# Nanobody swaps against ParE

The target is plasmid stabilization system protein ParE from Desulfovibrionaceae.

Target sequence: MGNDAWSVRWTEGALEDFAEIIRYILVNEGSVTARELTDIIRKDAGQRLKTLPMRGHLVPELLQVSREYKEIHIKGFRMVYLPLKAEKTVWIMLVTRAQRSISSMLRKRLMPSVQNKSTPHN

Starting nanobody, numbered sequentially: QLQLVESGGGLVQAGGSLRLSCTASGSLFFVGWFRQGPGKEREFVAYINIRSGSTYYADSVKGRFTISRDNAKNTLYLQMNSLKSEDTAVYYCAAFSNDEDNIFLVWGKGTRVTVSS

Predicted complex (target, then binder):
Amino acid sequence: MGNDAWSVRWTEGALEDFAEIIRYILVNEGSVTARELTDIIRKDAGQRLKTLPMRGHLVPELLQVSREYKEIHIKGFRMVYLPLKAEKTVWIMLVTRAQRSISSMLRKRLMPSVQNKSTPHN
Amino acid sequence: QLQLVESGGGLVQAGGSLRLSCTASGSLFFVGWFRQGPGKEREFVAYINIRSGSTYYADSVKGRFTISRDNAKNTLYLQMNSLKSEDTAVYYCAAFSNDEDNIFLVWGKGTRVTVSS
């Protein structure tokens, strides 16, 4: 478990997604709530993705394109990620509210960079 | 420890200008500028999207404040012109860590801006 842990990394696109969410929470719900959400993401997603990244769900919007992407749901948000087994690295690709349509986001961010490359940049 | 360091605050006369800076450790990702006036809740001031360069401002500062950033210095700037007494506040930048195990929200200590008549 310790030496078998995966690295978790965030694409620039995913970081921008998260910053947008945090800004919204800061404006509408305050700094305590924003800190709590950040802590939940750190603890829950971090733990699950570092230890058992292959247990995430397939991304329904991508089933006809790629089965390599997975998602987890936390506090009403979807986190789409790509586990790269050879590098033992999880790349968080996109974070959005569960109700938000992500087909256009996925098309714009993932399709151009989905070629068999190991360095995803959104 | 990861750090956000604000600077540039001070005492200025109404109508004057100040430029605030926020320098981040290399693993921090900026959320934006905020402020807290006396007896008020912390409020959003400005944000610049790192990818598109698009800017966003609170209505109360639009046209008077300009946000920008220097990626090489990992520094966020807030140019404040035509300052009013209502702009008196402690100004904070916010960021979150981009470290594998340590995604958490970071605030600077803040820099005080006082606008006098």

All structures and binding changes here are computed predictions, not laboratory measurements.

## Design 1: N49→R, F96→L, F104→Y

How do these swaps affect the starting nanobody, the first reference?

Prediction: Computed binding goes up sharply. R49 trades asparagine's hydrogen bond to target E16 for a salt bridge with target E20, plausibly suiting this acidic patch. The smaller L96 keeps ParE's F18 and A19 but loses L15, while Y104 firms up a glancing contact with ParE's R42. All three enter the reference, their contributions unresolved.

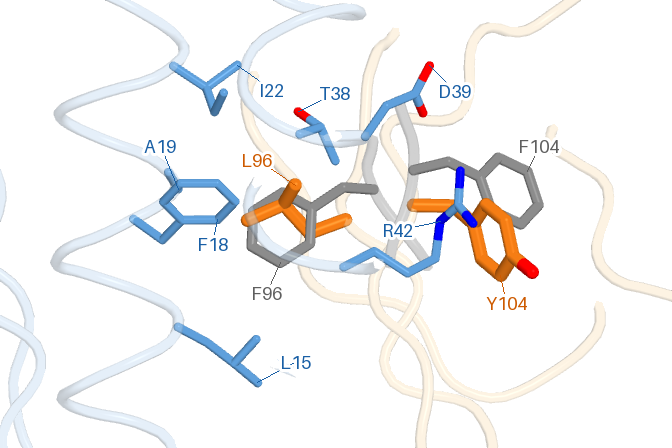
F96→L and F104→Y near target F18, A19 and R42, with old side chains gray, new ones orange and target residues blue. Only one of the repeated predictions is pictured each time, with dashes for its possible hydrogen bonds; some don't hold up in repeat predictions, and the text doesn't count them.

## Design 2: L96→V, E100→Y, N102→R

What follows from shrinking binder position 96 while adding tyrosine and arginine?

Prediction: The swaps are computed to be unfavorable. V96 keeps leucine's contacts and adds target I22, while binder positions 100 and 102 retain their partners. Elsewhere, binder F29 loses target A19 and binder R49 loses target E16, which may contribute.

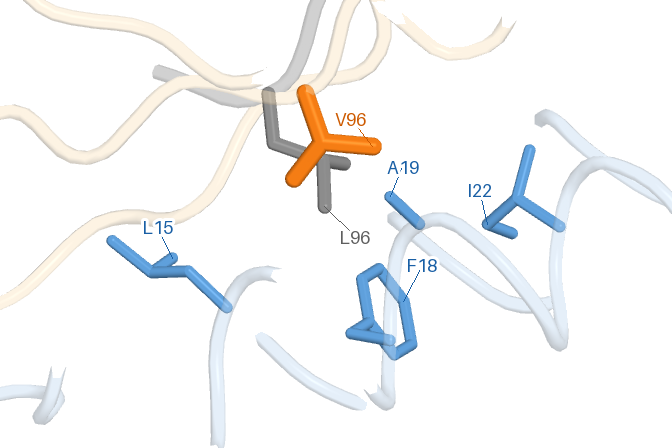
L96→V beside target F18, A19 and I22.

## Design 3: R49→Y, D101→I, L105→G

What if the binder exchanges two charges and a leucine?

Prediction: There is a large predicted loss, with no reliable pose. In the reference, R49 and D101 form salt bridges with target E20 and R9, and L105 rests against target I22, A34 and T38. Removing these together is a plausible cause.

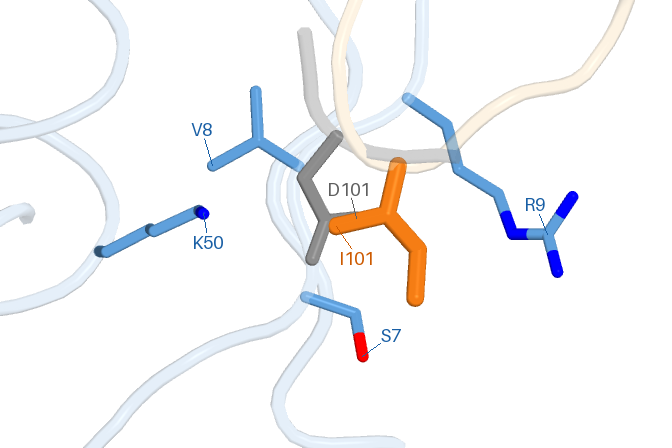
D101→I near target S7, V8, R9 and K50.

## Design 4: N98→Y, D101→N

How does the binder fare with a ring at 98 and an amide at 101?

Prediction: It is predicted to bind more tightly. Y98 keeps target L15 but loses W10. N101 gives up the salt bridge to target R9, and its backbone hydrogen-bonds to target K50. These contacts do not clearly explain the gain. Both swaps join the reference.

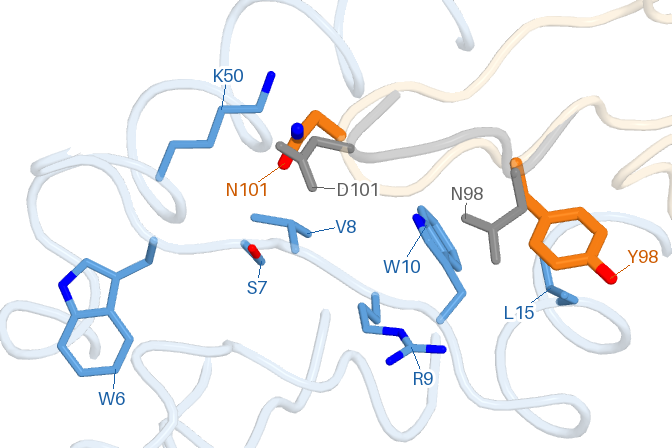
D101→N and N98→Y near target R9, W10, L15 and K50.

## Design 5: F29→T, I50→D, Y98→W, N101→Y

What comes of redistributing the binder's aromatic rings and adding an acid?

Prediction: Computed binding goes down. F29 lies against ParE's L15, E16 and A19, whereas T29 only grazes L15 and A19. The other swapped positions keep their contacts, so the missing ring is a reasonable suspect.

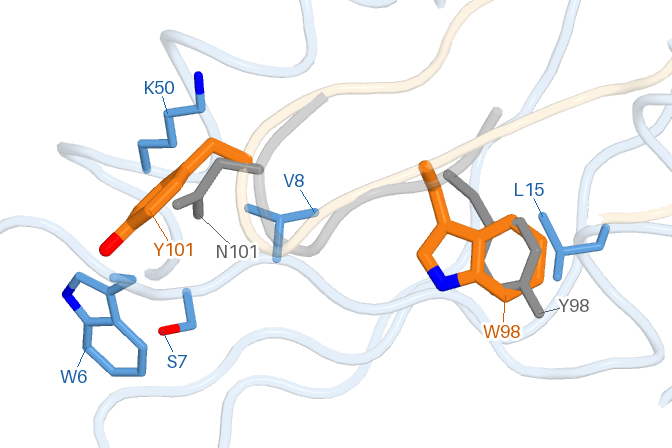
N101→Y and Y98→W near target S7, L15 and K50.

## Design 6: F30→M, V31→Y, R51→Y, Y104→D

How does ParE receive a methionine, two tyrosines and an aspartate?

Prediction: Predicted affinity falls steeply. Binder position 31 loses target R23, and binder I50 loses its backbone bond to target E16. D104 forms salt bridges with ParE's R35 and R42 but also approaches its D39, where repulsion may offset them.

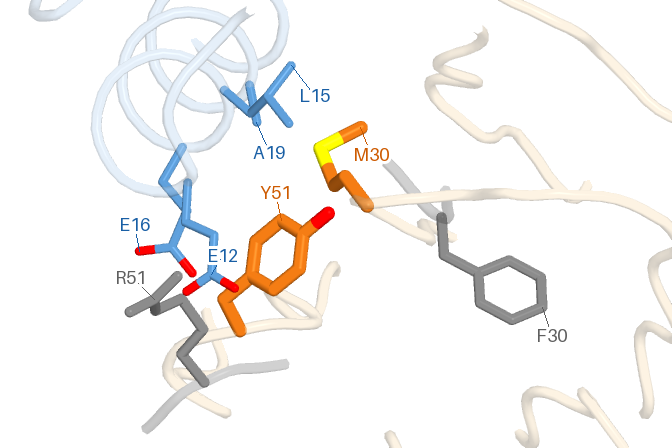
R51→Y and F30→M near target E12, E16 and A19, with the old binder overlaid on the new pose.

## Design 7: F29→Y, F30→L

What happens when the binder's neighboring phenylalanines change?

Prediction: This design is predicted to bind more weakly. Y29 hydrogen-bonds to ParE's E12 and keeps L15, but leaves E16 and A19. L30 drops a faint contact with target A19. The new bond may not repay the lost packing.

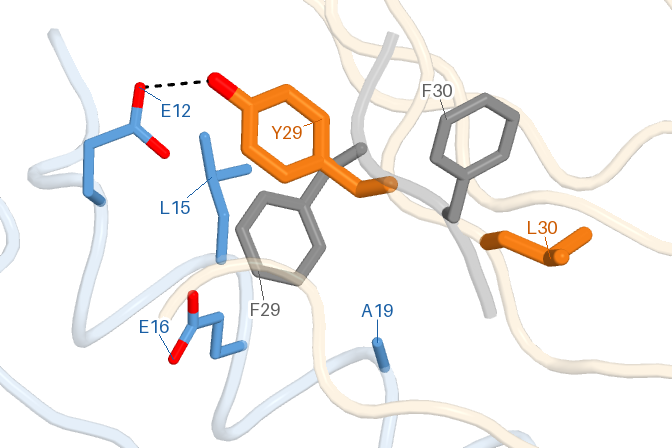
F29→Y and F30→L beside target E12, L15, E16 and A19.

## Design 8: R51→H, L96→K, I103→L

How do histidine, lysine and leucine fare here?

Prediction: They are computed to be strongly unfavorable, and the pose is uncertain. The reference's L96 and I103 both touch target F18. Lysine beside that nonpolar ring is probably costly, though the other swaps may matter too.

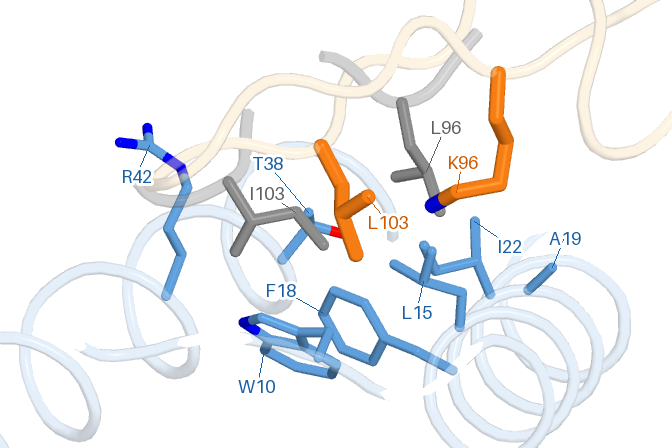
I103→L and L96→K near target W10, F18 and A19.

## Design 9: F30→L, V31→A, R51→N, N102→E

What do three smaller side chains and a glutamate bring?

Prediction: The result is a predicted loss. A31 no longer reaches target R23, and N51 exchanges arginine's contacts with ParE's G13 and E16 for a hydrogen bond to E12. A salt bridge from binder E102 to target K50 apparently cannot compensate.

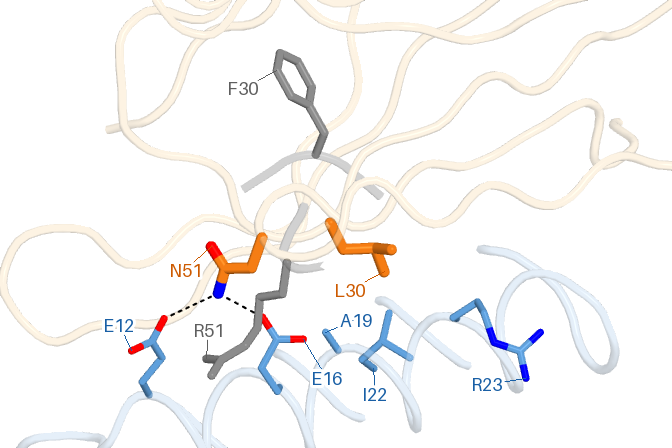
R51→N and F30→L near target E12, A19 and R23, with the old binder overlaid on the new pose.

## Design 10: V31→D, L96→Y, E100→A, I103→Y

What if the binder relocates an acid and takes two tyrosines?

Prediction: Computed binding goes far down, leaving no dependable pose. The tyrosines may crowd target F18, where the reference fits leucine and isoleucine. Whether D31 pairs with target R23, valine's former partner, cannot be judged.

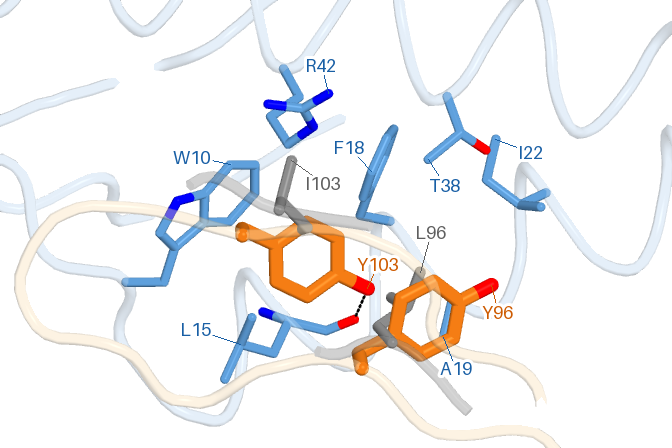
I103→Y and L96→Y around target W10, F18 and R42.

## Design 11: F29→W, V31→E, E100→Y, I103→M

What is the effect of four longer binder side chains?

Prediction: Predicted affinity falls sharply. W29 and M103 keep most earlier partners, but E31 loses target R23 despite their opposite charges, and Y100 makes no lasting contact. Binder I50 and R51 also lose their backbone bonds to target E16, suggesting a displaced loop.

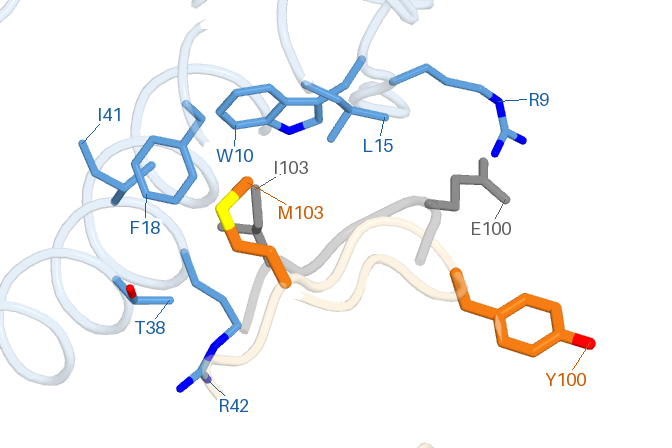
I103→M and E100→Y near target R9, W10, F18 and R42.

## Design 12: V31→M, I50→W, E100→Q, L105→F

How does the binder respond to extra bulk and one less charge?

Prediction: It is predicted to bind more weakly. F105 keeps ParE's I22 and exchanges A34 for L26, R35 and T38. However, M31 loses target R23, W50 loses target E16, and Q100 stays clear of ParE. Those losses may outweigh the broader packing.

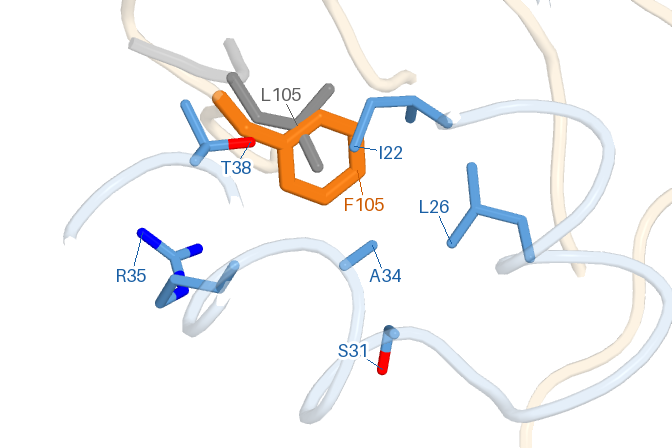
L105→F among target I22, L26, R35 and T38.

## Design 13: I50→K, R51→K, Y98→E, I103→Q

What does a more polar binding surface do?

Prediction: Computed binding goes down. Binder K50 gains a salt bridge with target E12, but K51 loses arginine's hold on target G13 and E16. E98 merely brushes target L15, and Q103 leaves target W10 and F18. Polar replacements seem poorly matched to this hydrophobic patch.

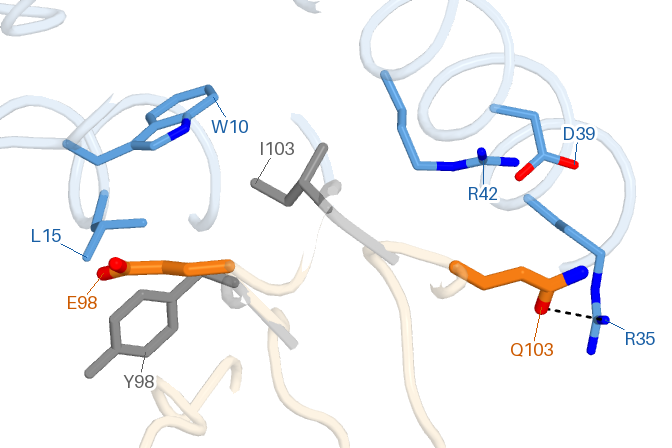
I103→Q and Y98→E near target W10, L15 and R42, with the old binder overlaid on the new pose.

## Design 14: F29→Y, S97→A, D99→Y, L105→F

How do three aromatic swaps combine with an alanine?

Prediction: Predicted affinity rises. Compared with leucine, F105 adds ParE's L26, R35 and T38, and its backbone hydrogen-bonds to R35. Y29 trades target A19 for E12, while A97 and Y99 make no lasting contact. Binder R51 gains a salt bridge with target D17. Y29 and F105 also appear in losing designs, so context seems to matter. All four swaps enter the reference.

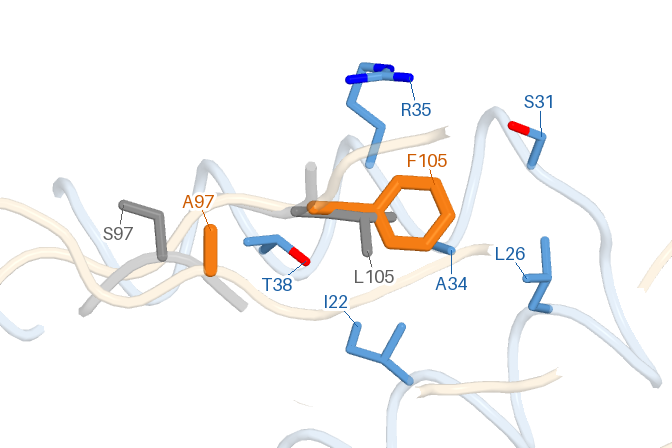
L105→F and S97→A with target I22, L26, R35 and T38.

## Design 15: V31→M, I50→W, N102→G, F105→L

What if binder positions 31 and 50 grow while 102 and 105 shrink?

Prediction: The combination is computed to be unfavorable. M31 and W50 again lose touch with ParE, G102 scarcely meets target R42, and L105 gives up target R35. Any of these could contribute.

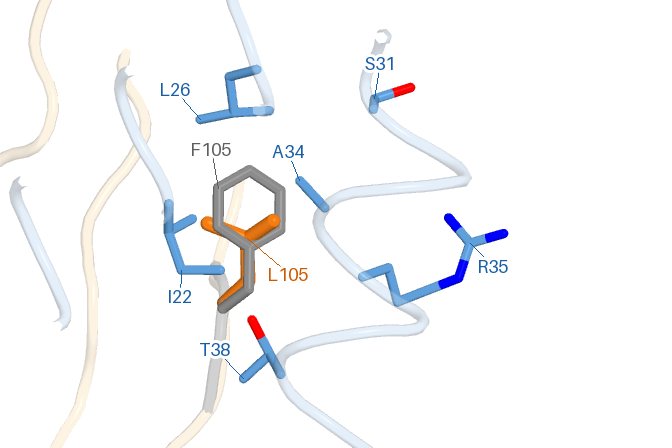
F105→L among target I22, L26, A34 and R35.

## Design 16: R49→N, R51→P, Y104→I

What follows from replacing two binder arginines and a tyrosine?

Prediction: A large predicted loss follows. Salt bridges to ParE's E16, D17 and E20 disappear, and I104 loses target R42. Lost charge pairing is a likely cause, and proline may also distort the loop.

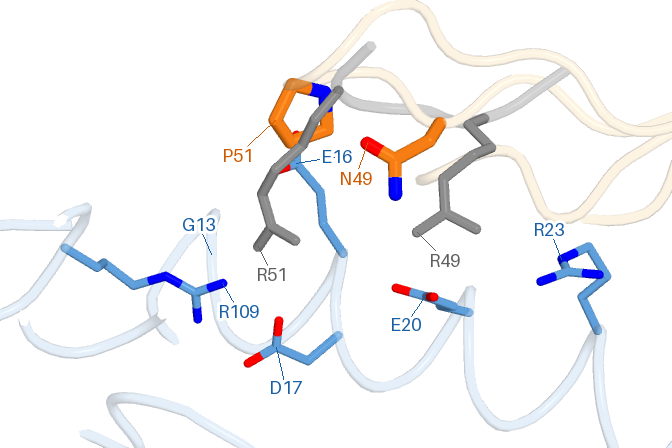
R51→P and R49→N facing target E16, D17 and E20.

## What ParE wants from a binder

Design 14 is the best overall, predicted to bind far more tightly than the start, with a confidently modelled interface. It carries F29→Y, N49→R, F96→L, S97→A, N98→Y, D99→Y, D101→N, F104→Y and L105→F.

Final sequence: QLQLVESGGGLVQAGGSLRLSCTASGSLYFVGWFRQGPGKEREFVAYIRIRSGSTYYADSVKGRFTISRDNAKNTLYLQMNSLKSEDTAVYYCAALAYYENNIYFVWGKGTRVTVSS

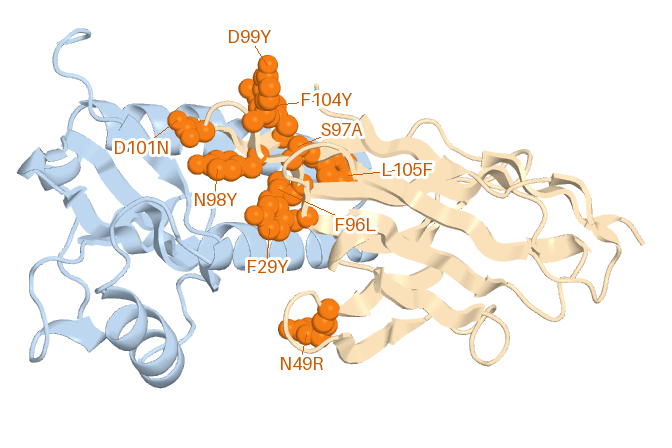
The final complex, with ParE pale blue, the binder pale orange and side chains changed from the start as orange spheres.

The predictions favor arginines at binder positions 49 and 51, facing ParE's acidic E16, D17 and E20. They favor medium-sized aliphatic side chains, L96 and I103, against target F18, and rings at 29 and 98 beside target L15. Binder Y104 meets target R42, while F105 spans target I22, L26, R35 and T38. The binder's unchanged F34 and W107 also cover target L26.

They disfavor replacing binder V31, which rests on target R23, placing tryptophan at 50, or putting polar or bulky residues at 96 and 103. Extra salt bridges do not ensure a predicted gain when other contacts are lost. Because every design combines swaps, each preference remains an inference.